Engineer: This site on a DUF4440 domain-containing protein from Micromonosporaceae mixes leucines with histidines, a tyrosine and acidic side chains. A binder has to cover the greasy parts without stranding polar groups.

The target is: MPGAHTRHTMGGKRKESRRDSAMTISAASRPVSADDQASVLRFIQKITDSWNANEAEPLCEVYADDASILLPGAILKGRPTITEWMAAAFAGKWKGTHVLGHPLEYRYITDDVLLVVTHGGAYRPGATEVPVEHAIRGMWLFIRDDSEVGWTITAYANTPVFGTIELPETHLQ

The starting nanobody is: QVQLVESGGGLVQVGGSLRLSCVVSGSVSTIFAMGWYRQAPGKRREMVADIFSNGIRFYAGSVKGRFTISRDNAKKTSYLQMNNVKPEDTGVYYCRLYSDGSYWGQGTQVTVSS

Here is the predicted structure of the unmutated complex.
């Protein structure tokens, strides 16, 4: 039983009892098809390959024209901005790095919009593991399209697996 | 039809060791990764360890240094070596396969006793 959401397998019985009260939401609650899971895995592998080549242009082709990306220390809007930022990163702090990751959860928002949560991280060639402090969770919002890969990314954010945000004290006003 | 079968669970004393196995049967295309998850009573299922096709591993912070994940490609098997076990390691351990889909095993119980 994967993820936090437990849904019935594809069977007609559940559909009738939910249609009258949750028409839009019921499409979003169904299990993600095996075909869509496989296409997303192939898409993530394409991203991984482009990153591992340290090539910003091929990597950023996966983003929608108006995509939004939230990274530690950066908010990036639109493919040209994302591409320029990532090219600079590959010329500097990301140079020589590799990434990898896999889905933890798939969930339809609509028939054509897929939310994917991933586990992953960065490493350098020759490593045997991703260090705990470099492990990340990613959240991906995929839009189905007519490309060969079948998807484009409209939003992406990640967070370190470990770490905290310093919160204001409750008595400071 | 792809099936994952875990084995090797059981009772183990605090500080002891246990080795879990997960055998993949059936026809499966390219394997991206294999992993182990666990679920303690009343808690959410959590990642324990992953191993990718290129050999890179991930470990949850709570098991780093104590658990080791490995795989045998010829046997289509993943292993989780659990050393120096603690009471908080008690739970049902699930194998997971990432291929042209995501697959789960049925789970194997591990109980750590004093």

Analyst: All structures and outcomes here are computed, so the verdicts reflect predictions rather than measured affinities. Numbering is sequential along each chain, not an antibody scheme. Each trial alters the best binder so far, called the reference.

Engineer: Assume Ala33Gly, Arg57Lys and Asp100Val are introduced. Is binding predicted to drop?

Analyst: No, it's predicted to rise, and this becomes the reference. In CDR3, Asp100 only grazes a target helix, whereas valine packs against its Ala34 and Ala38, plausibly suiting that nonpolar patch better. In CDR2, Lys57 keeps arginine's backbone hydrogen bonds to target Thr128 and Val130, while Gly33 in CDR1 gives up a faint contact with target His102. No single replacement can take the credit.

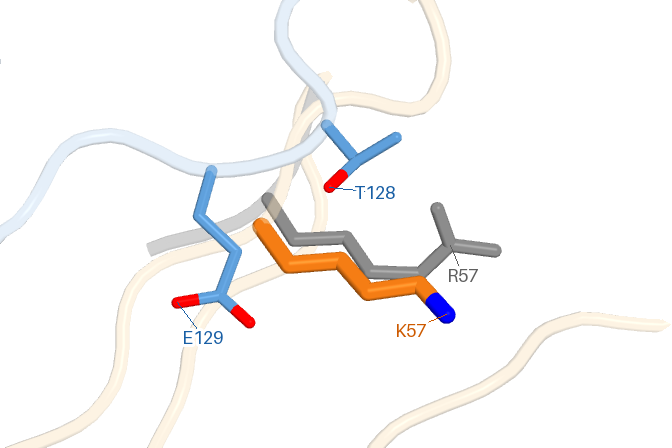
Arg57Lys beside target Thr128 and Glu129, with the old side chain gray, the new one orange and target residues blue. These views use one predicted model apiece and draw its polar contacts as dashes; the discussion ignores those that don't recur across predictions.

Engineer: Does the Tyr98Ser variant bind more tightly than the reference?

Analyst: No; predicted binding is weaker, so tyrosine stays. This CDR3 ring rests on target His102. Serine keeps that contact and adds hydrogen bonds to target His102 and the Pro103 backbone, while binder Val100 loses target Ala34. The new bonds may not repay the loss of a broad aromatic surface.

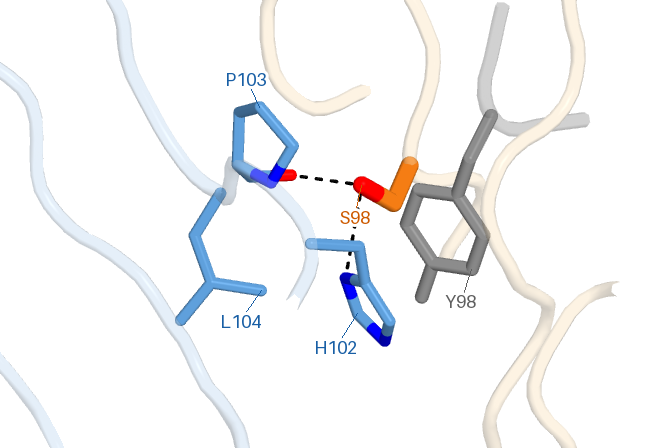
Tyr98Ser with target His102, Pro103 and Leu104.

Engineer: Would you expect Tyr59His to help the binder engage the target?

Analyst: Yes, it's expected to help, and it's carried forward. Tyr59 in CDR2 leans on Glu129 in a target loop; histidine hydrogen-bonds to it instead. Binder Lys64 loses its salt bridge to the same glutamate, so the new bond appears to be worth that trade.

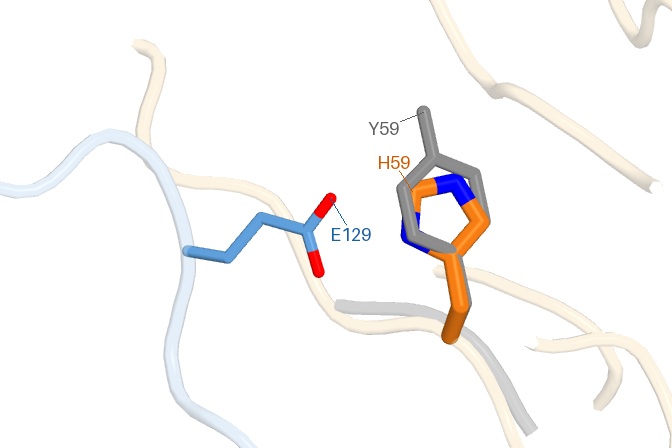
Tyr59His with target Glu129.

Engineer: Suppose we introduce Ile56Leu. Is binding predicted to fall?

Analyst: No, it's predicted to stay level, and the reference keeps isoleucine. This CDR2 side chain sits against target Leu100, Tyr123, Thr128 and Glu129. Leucine, equally large and nonpolar, holds those contacts and adds target Ala127 without evident benefit.

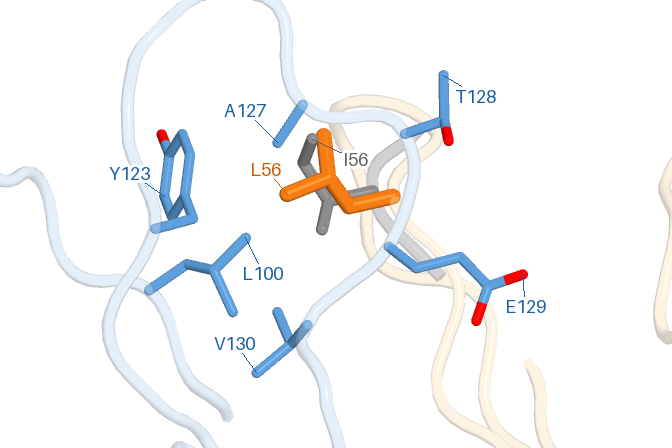
Ile56Leu among target Leu100, Tyr123, Ala127, Thr128 and Glu129.

Engineer: Does Tyr98Asp give tighter binding than the reference?

Analyst: No; predicted binding is far weaker, and it's set aside. In the current reference, the ring lies against target His102 and Leu104. The variant can't be placed reliably, so its contacts are unknown, but putting a carboxylate beside leucine probably carries a desolvation cost.

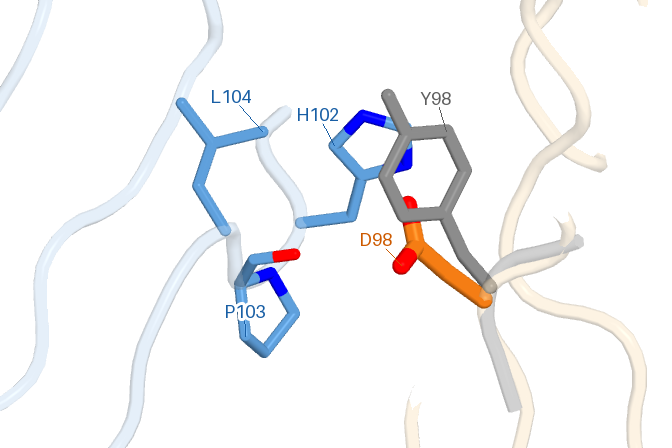
Tyr98Asp with target His102, Pro103 and Leu104.

Engineer: Would you expect Asp50Arg, Asn54Ser and Gly55Ser together to help?

Analyst: No, they're expected to hinder engagement severely, so the reference stands. In CDR2, Asp50 hydrogen-bonds to target His102, Asn54 does so to target Tyr123, and Gly55 brushes target Thr128. No trustworthy arrangement emerges for the variant. Both bonds may be disrupted, especially with a long cation replacing a short acid, but the effects can't be separated.

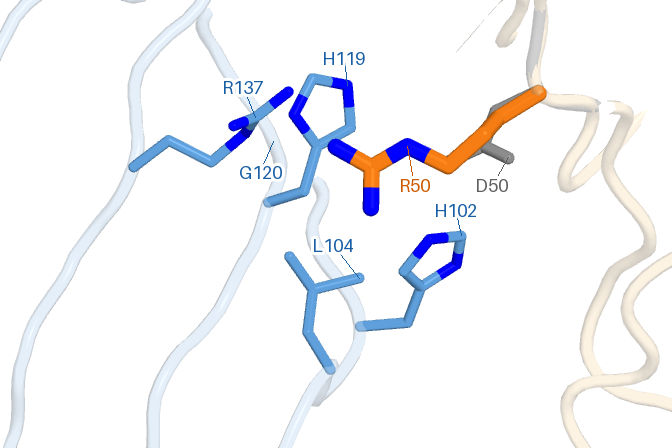
Asp50Arg, laid onto the earlier design's pose, near target His102, Leu104, His119 and Arg137.

Engineer: Assume Ile56Met is introduced. Does predicted binding drop?

Analyst: No, it's predicted to stay about the same, and isoleucine remains. Methionine keeps isoleucine's partners and, like leucine, reaches target Ala127. Elsewhere, binder Lys57 picks up target Glu129 and binder Val100 loses target Ala38. Position 56 seems to tolerate nonpolar chains of similar size.

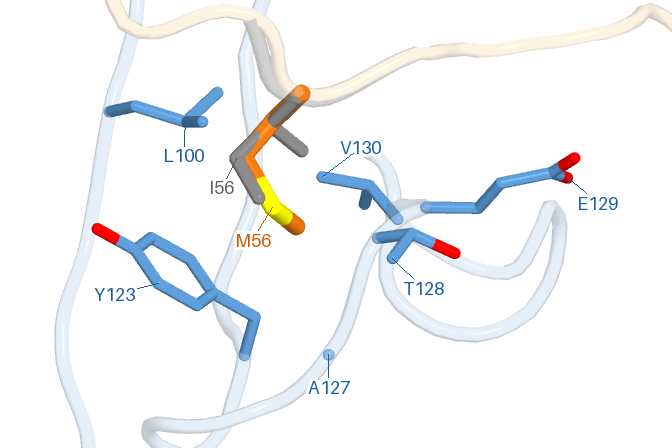
Ile56Met among target Leu100, Tyr123, Ala127, Thr128 and Glu129.

Engineer: Does the Asp50Val variant hold the target more tightly?

Analyst: No; modelled binding is weaker, so aspartate stays. Valine still touches target His102 but cannot hydrogen-bond through its side chain. Binder Phe52 also loses target His119 and Gly120, and binder Tyr98 loses target Leu104. The polar bond may help seat those rings on the target's strands.

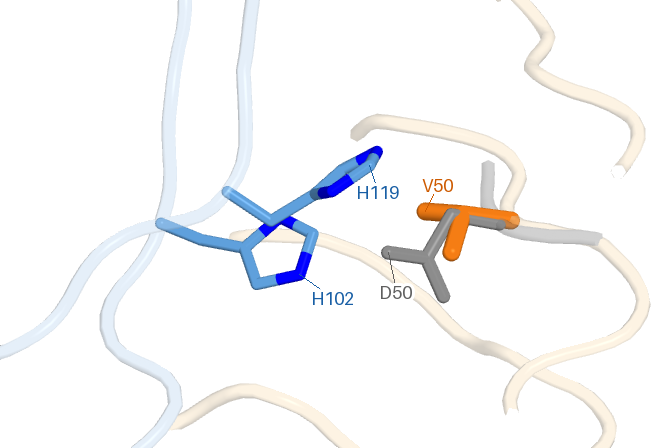
Asp50Val with target His102 and His119.

Engineer: Would you expect Tyr98Arg to improve engagement?

Analyst: No, it's predicted to hinder it greatly, and it isn't kept. Tyrosine's packing on target His102 and Leu104 gives way to a complex too uncertain to interpret. With aspartate also faring badly, this spot seems to disfavor either charge.

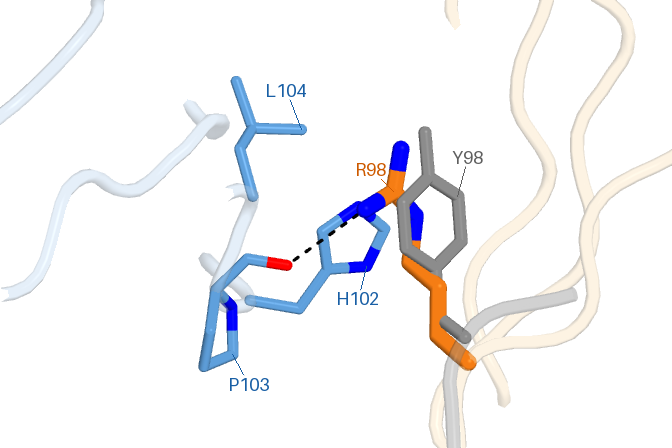
Tyr98Arg with target His102, Pro103 and Leu104.

Engineer: If Asn54Arg is introduced, is binding predicted to drop?

Analyst: Yes, it's predicted to drop, and asparagine remains. Its hydrogen bond to target Tyr123 dwindles to a glancing contact. Arginine can donate hydrogen bonds too, but is probably too long to make this one.

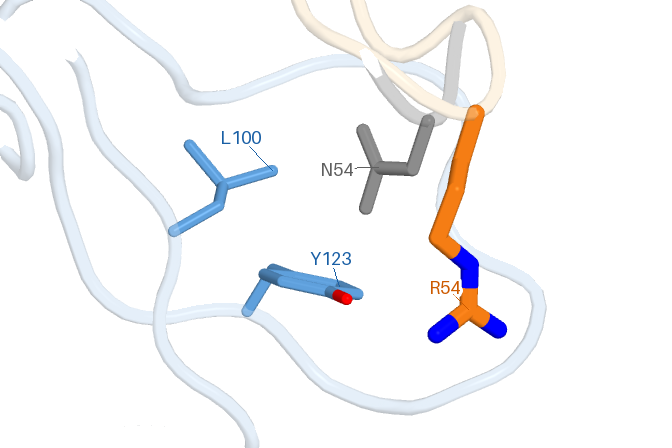
Asn54Arg with target Leu100 and Tyr123.

Engineer: Does a variant with Asp50Tyr, Ile56Phe and Lys57Asn bind more tightly than the reference?

Analyst: No; computed binding is far weaker, and none is retained. The original residues supply the bond to target His102, packing around target Leu100 and Tyr123, and backbone pairing with the target loop. The variant has no dependable placement. Two added rings might crowd the interface, though no replacement is isolated.

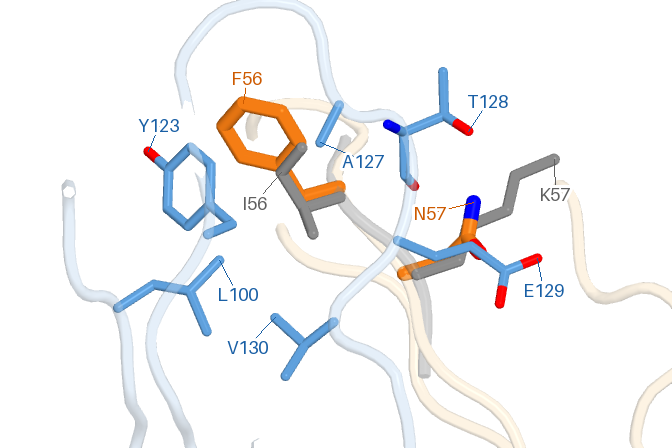
Ile56Phe and Lys57Asn, laid onto the earlier design's pose, near target Leu100, Tyr123, Thr128 and Val130.

Engineer: Would you expect Phe52Ala, Arg96Leu and Tyr98Leu to help?

Analyst: No, they're expected to hinder engagement badly, leaving the reference unchanged. Phe52 in CDR2 spans target Leu100, Gly101, His102, His119 and Gly120. Arg96 in CDR3 hydrogen-bonds to the backbone of target Leu104, a residue binder Tyr98 also touches. The new contacts are unresolved, but removing two rings and a donor together plausibly strips away much of the grip on these strands.

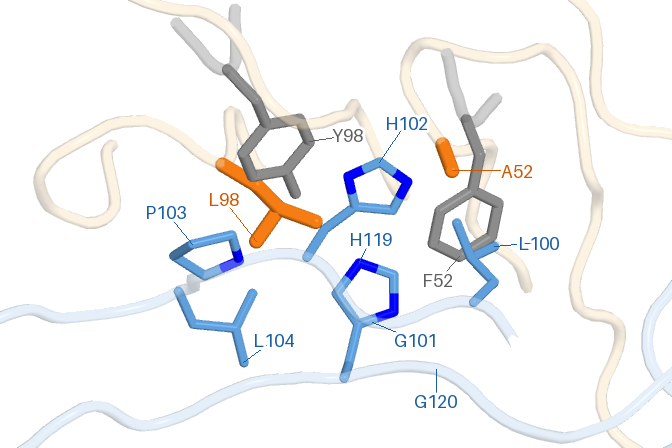
Phe52Ala and Tyr98Leu with target Leu100, His102, Leu104 and His119.

Engineer: Assume Phe32Thr is introduced. Is binding predicted to weaken?

Analyst: No, it's predicted to strengthen, and this becomes the reference. Both side chains at this CDR1 position pack against Leu41 on a target helix, and with threonine, binder Thr30 reaches that leucine too. The smaller residue may let the loop settle closer.

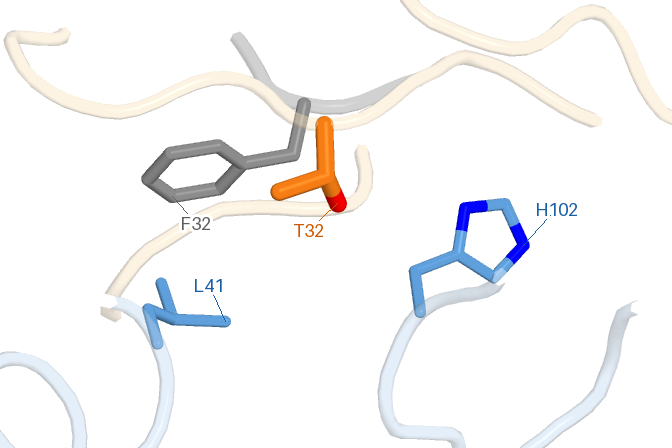
Phe32Thr with target Leu41 and His102.

Engineer: Does the Asn54Phe variant bind more tightly than that reference?

Analyst: No; predicted binding is weaker, so asparagine stays. Phenylalanine forfeits the hydrogen bond to target Tyr123 and finds no stable contact in return. As with arginine, extra bulk seems a poor substitute for a well-placed amide.

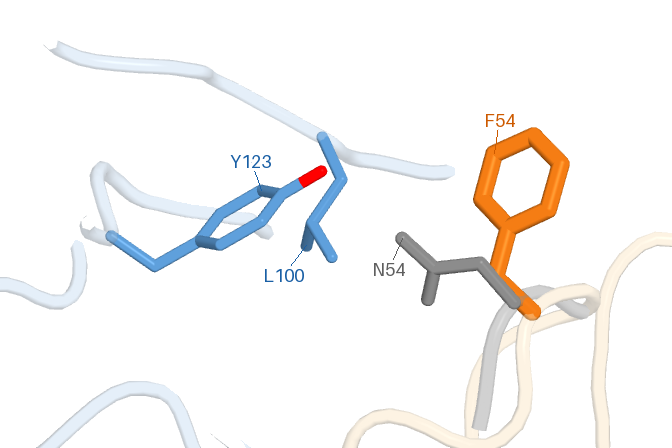
Asn54Phe with target Leu100 and Tyr123.

Engineer: Would you expect Phe52Trp, Phe58Lys and Ser99Asp to aid engagement?

Analyst: No, they're predicted to impair it sharply, and they're dropped. Phe52 already fits against the target's strands, Phe58 in CDR2 contacts target His119, Val132 and Ala135, and Ser99 in CDR3 skims target Gln37 and Leu41. The variant's position is uncertain. A larger ring or new charges beside nonpolar surfaces could each be responsible.

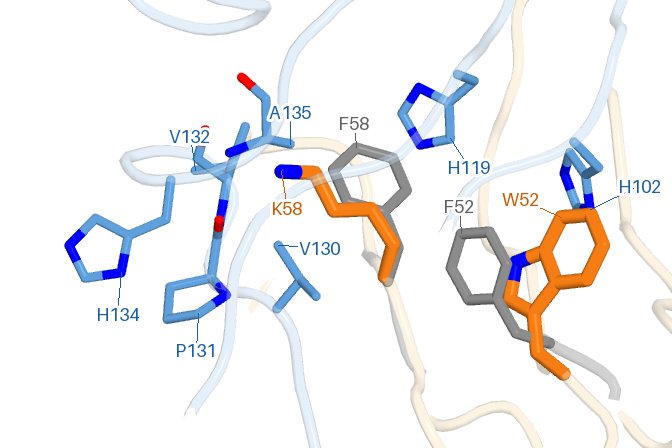
Phe52Trp and Phe58Lys, laid onto the earlier design's pose, near target His102, His119, Val132 and Ala135.

Engineer: Suppose Tyr98Val is introduced. Is binding predicted to drop?

Analyst: Yes, it's predicted to drop steeply, and tyrosine stays. Valine keeps target His102 but misses target Leu104. Binder framework residue Met47 also loses that leucine, and binder Thr30 loses target Leu41. Being nonpolar apparently isn't enough. Serine is smaller yet costs less, perhaps because its hydrogen bonds partly compensate.

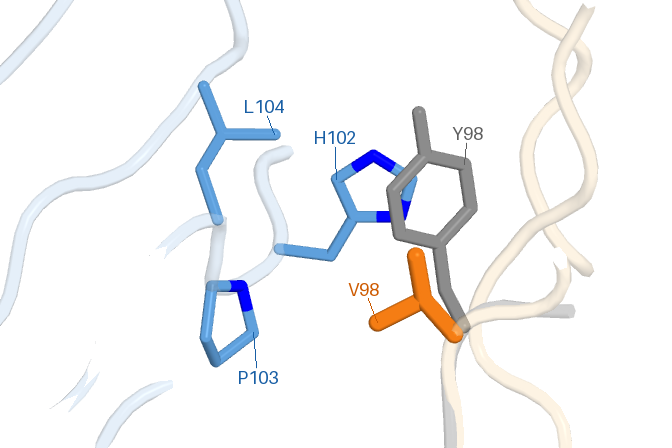
Tyr98Val with target His102, Pro103 and Leu104.

Engineer: Which design comes out best overall?

Analyst: The one carrying Phe32Thr, Ala33Gly, Arg57Lys, Tyr59His and Asp100Val. Its predicted binding is far better than the starting design's, and its interface is modelled with confidence.

Its sequence is: QVQLVESGGGLVQVGGSLRLSCVVSGSVSTITGMGWYRQAPGKRREMVADIFSNGIKFHAGSVKGRFTISRDNAKKTSYLQMNNVKPEDTGVYYCRLYSVGSYWGQGTQVTVSS

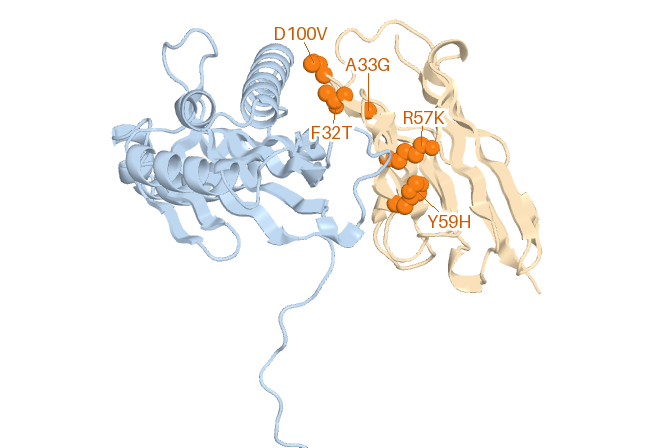
The whole final complex, with the target pale blue, the binder pale orange and side chains that differ from the start as orange spheres.

Engineer: What does this target want from a binder?

Analyst: On the target's strands, the predictions favor aromatic packing alongside short polar side chains. Binder Tyr98 covers target His102 and Leu104, binder Asp50 bonds to target His102, and binder Asn54 bonds to target Tyr123. Single replacements support all three. Binder Phe52, Phe58 and Arg96 also look important, though they change only in combinations.

Along the target loop, the favored binder has a medium nonpolar chain at 56, backbone pairing at 57 and histidine at 59 for target Glu129. Against the target helix, it has compact Thr32 and Val100, the latter supported only as part of a group.

The predictions argue against charged or small residues at binder position 98, bulky ones at 54, and giving up the hydrogen bond at 50.